Client: An arginine on one of the target's helices stands out at this site. The target is a zona occludens toxin N-terminal domain-containing protein from Eubacteriaceae.

Target sequence: MISLICGENGTGKTKKIIEFANNALKTSKGQIVFIDIRGNSFSNLNREIRFINVKEFSVKGREKFLGFIKGLVAENYDIDKIYVDNLLDITNSTIYDLELIFQDLKEIEDKYQVHFVFSINCNREYLRDFIEENIVSII

Starting minibinder, our first parent: NEGEREEDKESARFLVREIKKLLRKAAATGSSGERAKALRDAGNLADLLAVLVKDDPELQQVVIDN

A model of the two together, with the target as the first chain:
């Protein structure tokens, strides 16, 4: 399952994705990973959540990010959910690149049964046609 | 803000619809693997929905009405 939190800057997306991650501990069947690039989410996450700041590893751009995710899930089979704040910033991508990113992530989700939850800076109306083509929930 | 509240209502309605689709898929499939995946996906969306409507009676009513 791939889920999106979509909204413009200042709409509380980061607070929302942190809240979802913290509450997922109640029902998770495995490890929860939270990924960001800014590093300011750490203090608001439950300590049981594995926090990764990709800036520390110079992971920026679509191909580096996808390689990082592939390595992460191959190394740790216990991952149940991966939360990523600011996906478009991390991947250096626009809304029009989402189909390419999701094509690769869908293969990982199918193989490893990981629930991806992403936050993106966009207007919901831009995603309407994309949702009809993919299994994507918008929050 | 009224715009943000309307977006949350739309999100709640969308999640309910997607959960129902996954439950219908699970009921219709003969494959135990496909059924297990559809039920797991529905559960993941139900967890997101529960957080979204938490402590918000108006959003909870949207779930009930759909």
């Amino acid at each position: 399952m791939i889920s999106l939190i979509c909204g413009e800057n200042g709409t509380g997306k980061t607070k929302k994705i942190i809240e979802f991650a913290n509450n997922a501990l109640k029902t998770s069947k495995g490890q929860i990973v939270f990924i960001d690039i800014r590093g300011n989410s750490f203090s608001n996450l439950n300590r049981e959540i594995r926090f990764i700041n990709v800036k520390e590893f110079s992971v920026k751009g679509r191909e580096k990010f996808l390689g990082f995710i592939k390595g992460l899930v191959a190394e740790n089979y216990d991952i149940d959910k991966i939360y990523v704040d600011n996906l478009l910033d991390i991947t250096n991508s626009t809304i029009y690149d989402l189909e390419l990113i999701f094509q690769d992530l869908k293969e990982i989700e199918d193989k490893y049964q990981v629930h991806f939850v992403f936050s993106i800076n966009c207007n919901r109306e831009y995603l309407r046609d994309f949702i009809e083509e993919n299994i994507v929930s918008i929050i | 803000n009224e715009g943000e509240r309307e977006e949350d209502k739309e999100s709640a309605r969308f999640l309910v619809r997607e959960i129902k689709k996954l439950l219908r898929k699970a009921a219709a499939t003969g494959s135990s693997g496909e059924r297990a995946k559809a039920l797991r996906d529905a559960g993941n969306l139900a967890d997101l929905l529960a957080v979204l409507v938490k402590d918000d009676p108006e959003l909870q009513q949207v779930v009930i009405d759909n």

Consultant: That is Arg124, which faces the binder's first helix; the second helix lies across the target's Met1, Phe20 and His115. All structures and binding outcomes here are computed, not measured.

Client: What's the likely effect of the binder swaps Asp8→Trp/Leu45→Ile?

Consultant: Likely no real change, so the parent stays. Trp8 trades a salt bridge with target Lys16 for packing on Ile139, while Ile45 keeps target Met1 and adds Val136. Gains and losses may cancel.

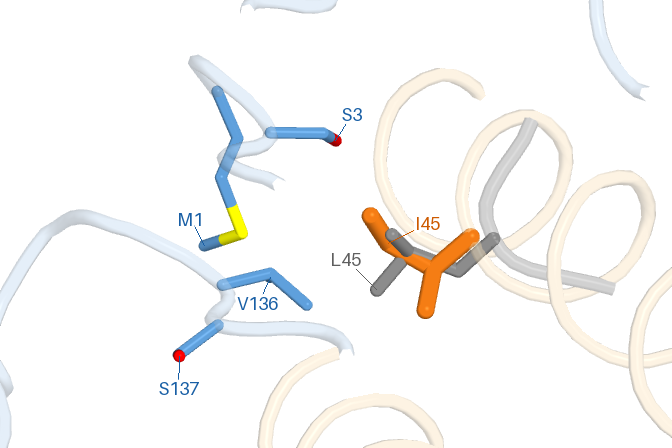
Leu45→Ile near target Met1 and Val136, with the old side chain gray, the new orange and target residues blue. The close-ups each come from a single predicted structure, whose polar contacts are dashed; the text follows the consensus of the predictions, so the two can differ.

Client: Does Arg40→Ala/Asn44→Val improve on the parent?

Consultant: No, predicted binding falls sharply. Arg40 rests against target Gln113, and Asn44 hydrogen-bonds to target Lys81 beside His115. This candidate has no reliable placement, but neither new side chain can make polar contacts.

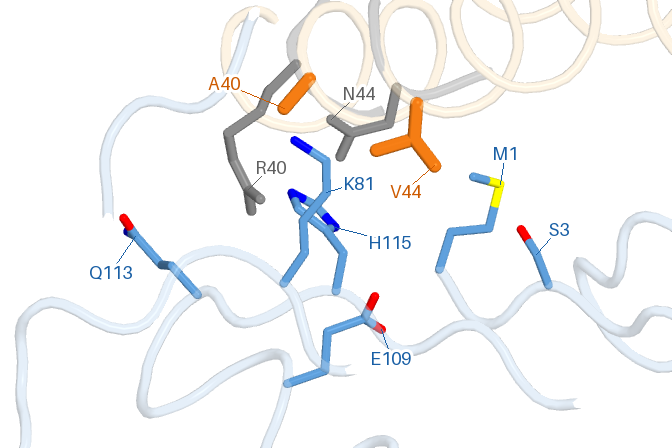
Arg40→Ala/Asn44→Val near target Lys81, Gln113 and His115.

Client: Does Arg40→Val/Leu48→Ile bind more or less avidly?

Consultant: Less avidly, in prediction, with no dependable docking. Leu48 nestles among target Phe20, His115 and Ile139. Isoleucine's earlier branching may fit poorly there, or valine may fall short of Gln113.

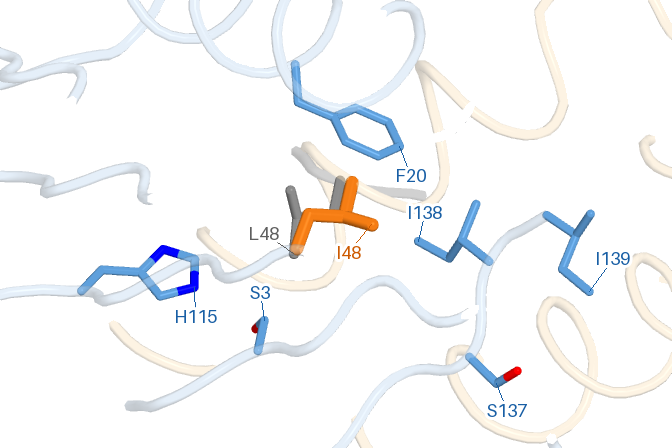
Leu48→Ile near target Phe20, His115 and Ile139.

Client: What should Glu10→Asp/Ser11→Tyr do?

Consultant: Likely a large loss, and the binding mode becomes uncertain. Glu10 forms a salt bridge and Ser11 a hydrogen bond with target Arg124. A shorter acid might not reach, and tyrosine might crowd the site.

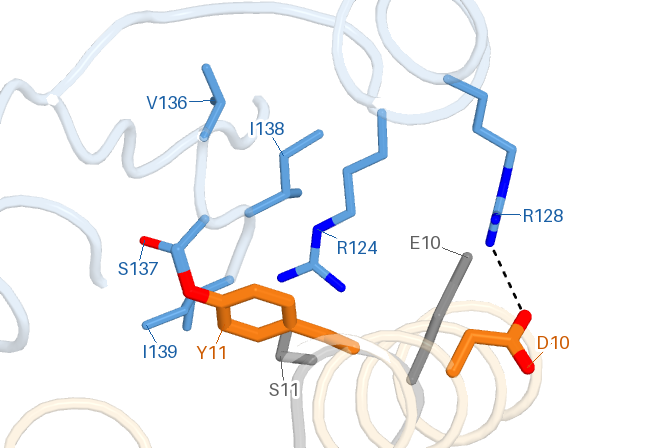
Glu10→Asp/Ser11→Tyr near target Arg124 and Ile139.

Client: Is binding better with Phe14→Leu/Asn44→Asp?

Consultant: No, it is predicted to be on a par. Leu14 loses the ring's packing on target Ile131, Val136 and Ser137. Asp44 turns the hydrogen bond with target Lys81 into a salt bridge, perhaps compensating.

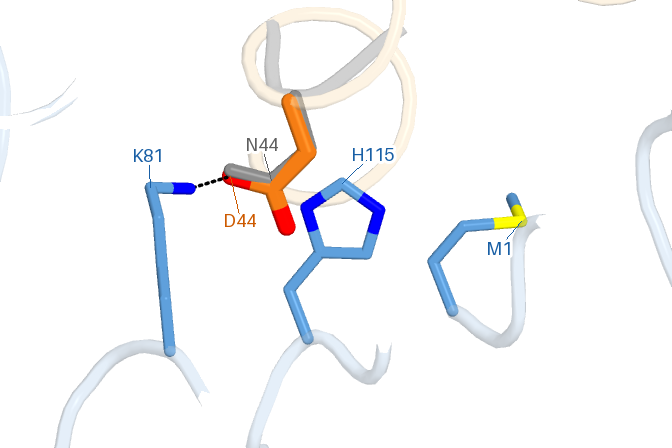
Asn44→Asp near target Lys81 and His115.

Client: Is Lys37→His/Asn44→Met a tighter or weaker binder?

Consultant: Far weaker, by prediction, without a trustworthy pose. Histidine is unlikely to keep Lys37's salt bridge to target Glu109, and methionine is a poor partner for target Lys81. Position 44 may need a polar group, though no candidate isolates it.

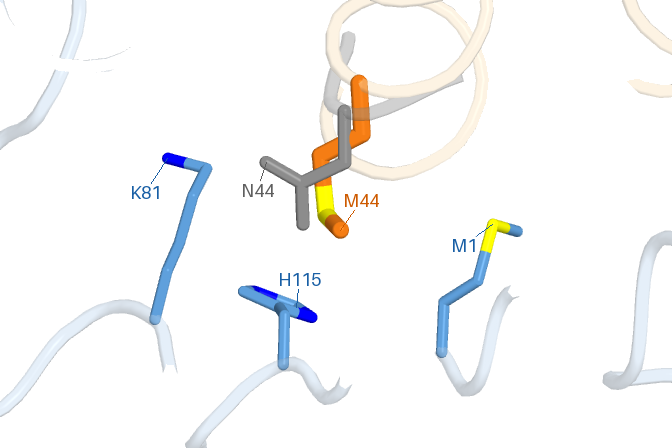
Asn44→Met near target Lys81 and His115.

Client: What's the likely effect of Glu7→Asp/Val51→Phe?

Consultant: Likely a gain, making this the new parent. Asp7 keeps the backbone hydrogen bond with target Arg124 and adds a salt bridge to it. Phe51 meets target Glu19, Phe20 and Asn23 as valine does, but with a broader surface, and binder Leu52 now reaches Phe20. Either swap could be responsible.

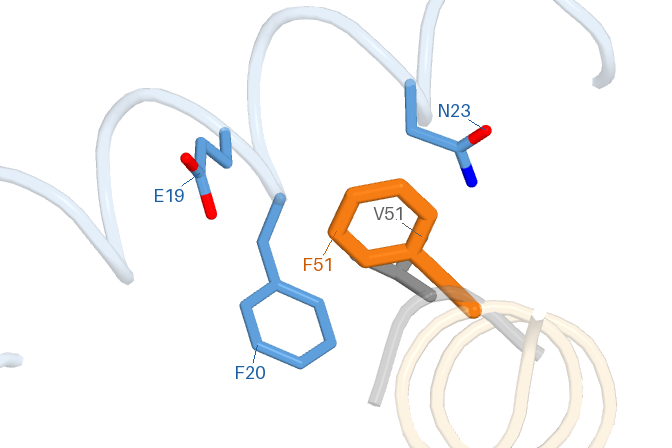
Val51→Phe near target Glu19, Phe20 and Asn23.

Client: Does Asp7→Glu/Asp47→Thr improve on that parent?

Consultant: No, modelled binding declines. Thr47 keeps the hydrogen bond to target Thr27 but loses the packing. Glu7 and binder Glu10 both lack salt bridges to Arg124 here, suggesting the shorter acid at position 7 fits better.

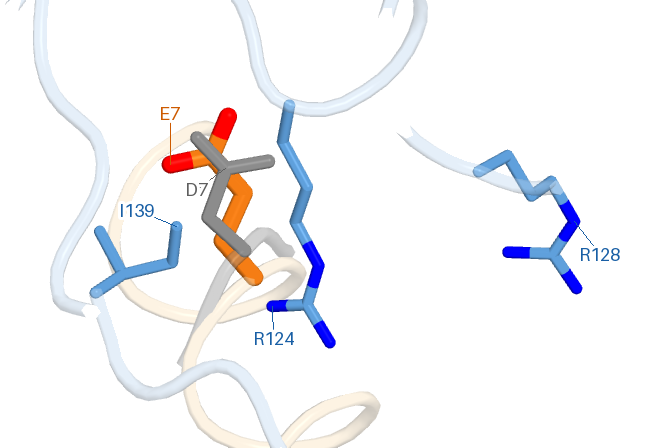
Asp7→Glu near target Arg124 and Ile139.

Client: Does Leu45→Tyr/Phe51→Leu bind more or less avidly?

Consultant: Much less avidly, in prediction, and no convincing arrangement emerges. Tyrosine may be too bulky where Leu45 meets target Met1, while leucine offers target Phe20 less surface than a ring.

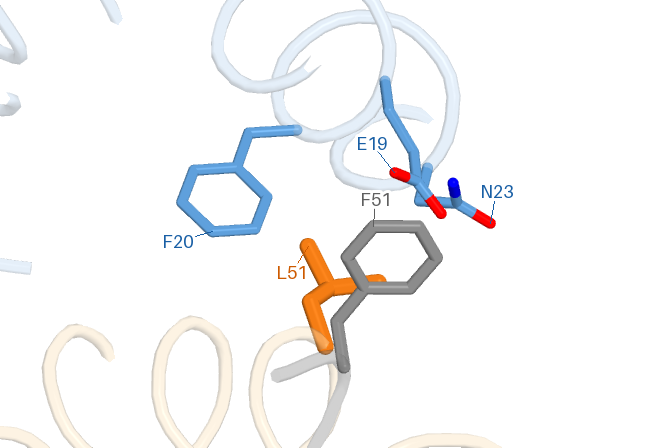
Phe51→Leu near target Glu19, Phe20 and Asn23.

Client: What would you expect from Ser11→Asp/Phe51→Leu?

Consultant: Likely a steep loss, again with uncertain placement. The parent's Ser11 hydrogen-bonds to target Arg124 and the backbone of Ile139. Aspartate cannot donate a hydrogen bond as a hydroxyl can, though the missing ring may also matter.

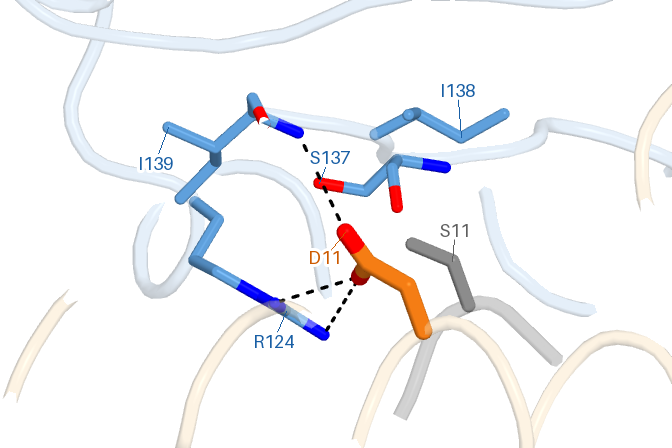
Ser11→Asp near target Arg124 and Ile139.

Client: Does Glu10→Pro/Phe14→Tyr strengthen binding?

Consultant: No, predicted binding drops. Tyr14 moves from target Arg128 to Ile131, Val136 and Ser137, and hydrogen-bonds to Ile135's backbone. But Pro10 forfeits salt bridges to target Arg124 and Arg128, and binder Ser11 releases Arg124, perhaps because proline distorts the helix.

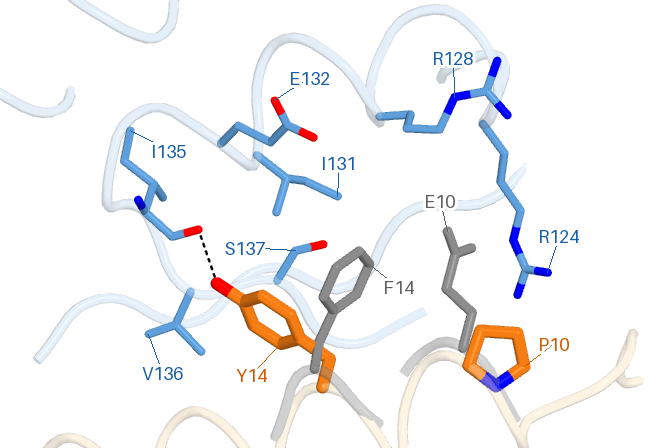
Glu10→Pro/Phe14→Tyr near target Arg124, Arg128, Ile131 and Ile135.

Client: Is Asp8→Glu/Leu48→Met more or less avid?

Consultant: About equally avid, as modelled, so the parent stays. Glu8 loses the salt bridge to target Lys16. Met48 holds target Phe20 while exchanging His115 and Ile138 for Val117 and Val136, so a flexible hydrophobic chain seems tolerated.

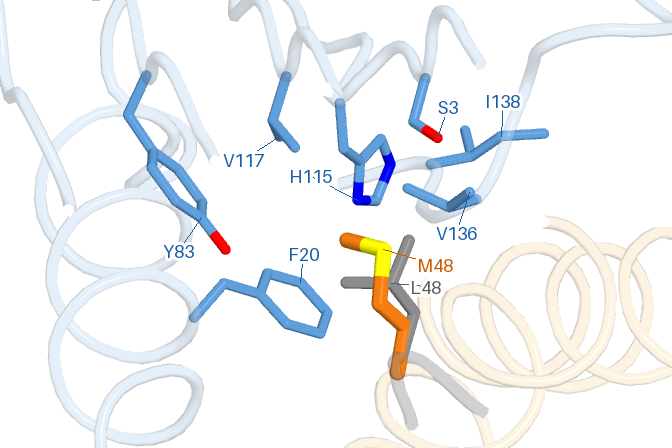
Leu48→Met near target Phe20, Val117 and Val136.

Client: What's the likely effect of Asp7→Glu/Ser11→Ala?

Consultant: Likely a large loss, with no reliable docking. Both positions grip target Arg124 in the parent. Alanine has no hydroxyl and glutamate lengthens the acid, which together may undo that anchor.

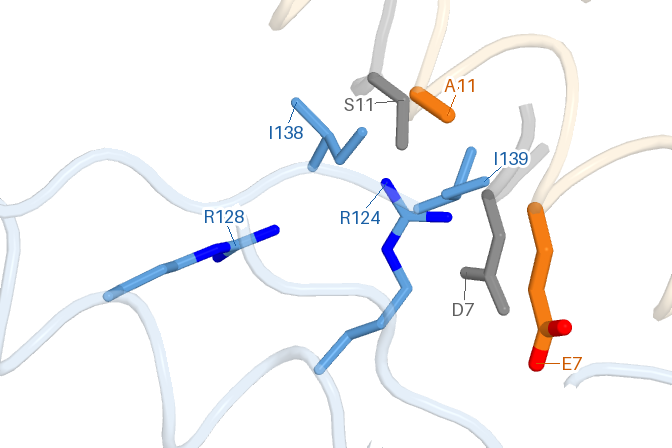
Asp7→Glu/Ser11→Ala near target Arg124 and Ile139.

Client: Does Glu4→Arg/Phe51→Leu beat the parent?

Consultant: No, computed binding declines. Glu4 only grazes target Thr11, and Arg4 finds no lasting partner. Leu51 keeps the ring's neighbours, but binder Leu52 loses target Phe20, hinting that the ring supports packing around it.

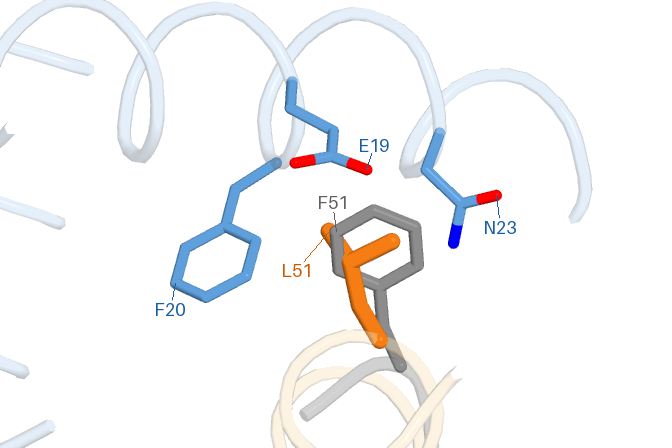
Phe51→Leu near target Glu19, Phe20 and Asn23.

Client: Does Glu18→Leu/Lys20→Arg bind more or less avidly?

Consultant: Far more avidly, in prediction, and it becomes the parent. Neither original residue holds the target, nor does Arg20. Leu18, however, packs against target Asn134 and Ser137. Burying that nonpolar surface is the likelier cause, though the swaps come together.

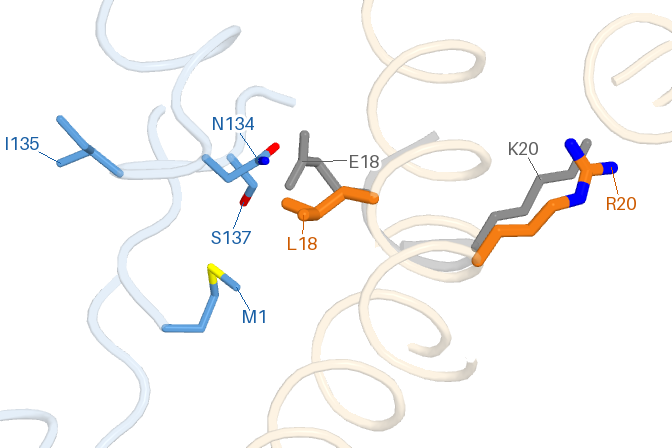
Glu18→Leu/Lys20→Arg, with target Asn134 and Ser137.

Client: What should Leu18→Gln/Ala50→Ile do?

Consultant: Likely a large loss. Gln18 gives up that packing and merely brushes target Glu133 and Val136, while binder Leu15 leaves target Ile139. Position 50 makes no stable contact either way, so the evidence again points to leucine at 18.

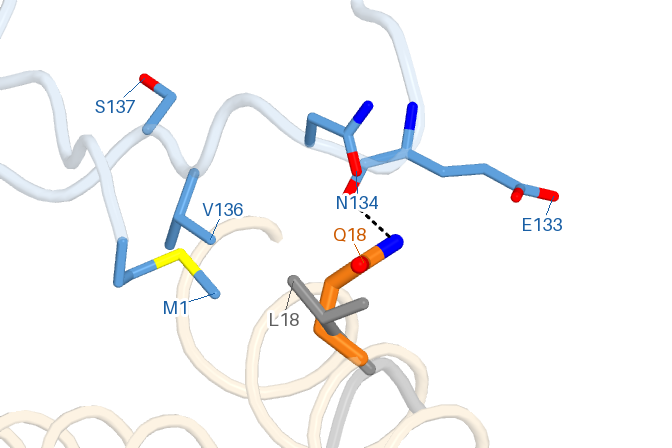
Leu18→Gln near target Glu133, Asn134, Val136 and Ser137.

Client: Which design comes out best overall?

Consultant: The one carrying Glu7→Asp/Glu18→Leu/Lys20→Arg/Val51→Phe. Its interface is confidently modelled, and it is predicted to bind far better than the start.

Final sequence: NEGEREDDKESARFLVRLIRKLLRKAAATGSSGERAKALRDAGNLADLLAFLVKDDPELQQVVIDN

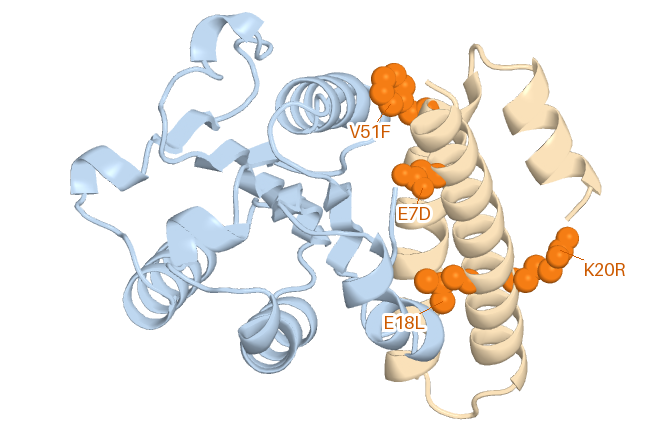
The final complex, with the target pale blue, the binder pale orange and side chains that differ from the start as orange spheres.

Client: So what does this target want from a binder?

Consultant: On the first helix, the predictions favor Asp7, Glu10 and a small Ser11 around target Arg124, followed by hydrophobic Phe14, Leu15 and Leu18 along the target's C-terminal stretch. Asp8's salt bridge appears more dispensable.

On the second helix, they favor Lys37 near target Glu109, Arg40 against Gln113, and asparagine or aspartate at 44 facing Lys81. Leucine or isoleucine at 45 suits target Met1, while leucine or methionine at 48 and an aromatic ring at 51 cover target Phe20.

They argue against replacing Ser11, putting proline at 10, a polar residue at 18 or a nonpolar one at 44, and shrinking Phe51. Since every candidate pairs its swaps, these preferences for single positions remain inferences.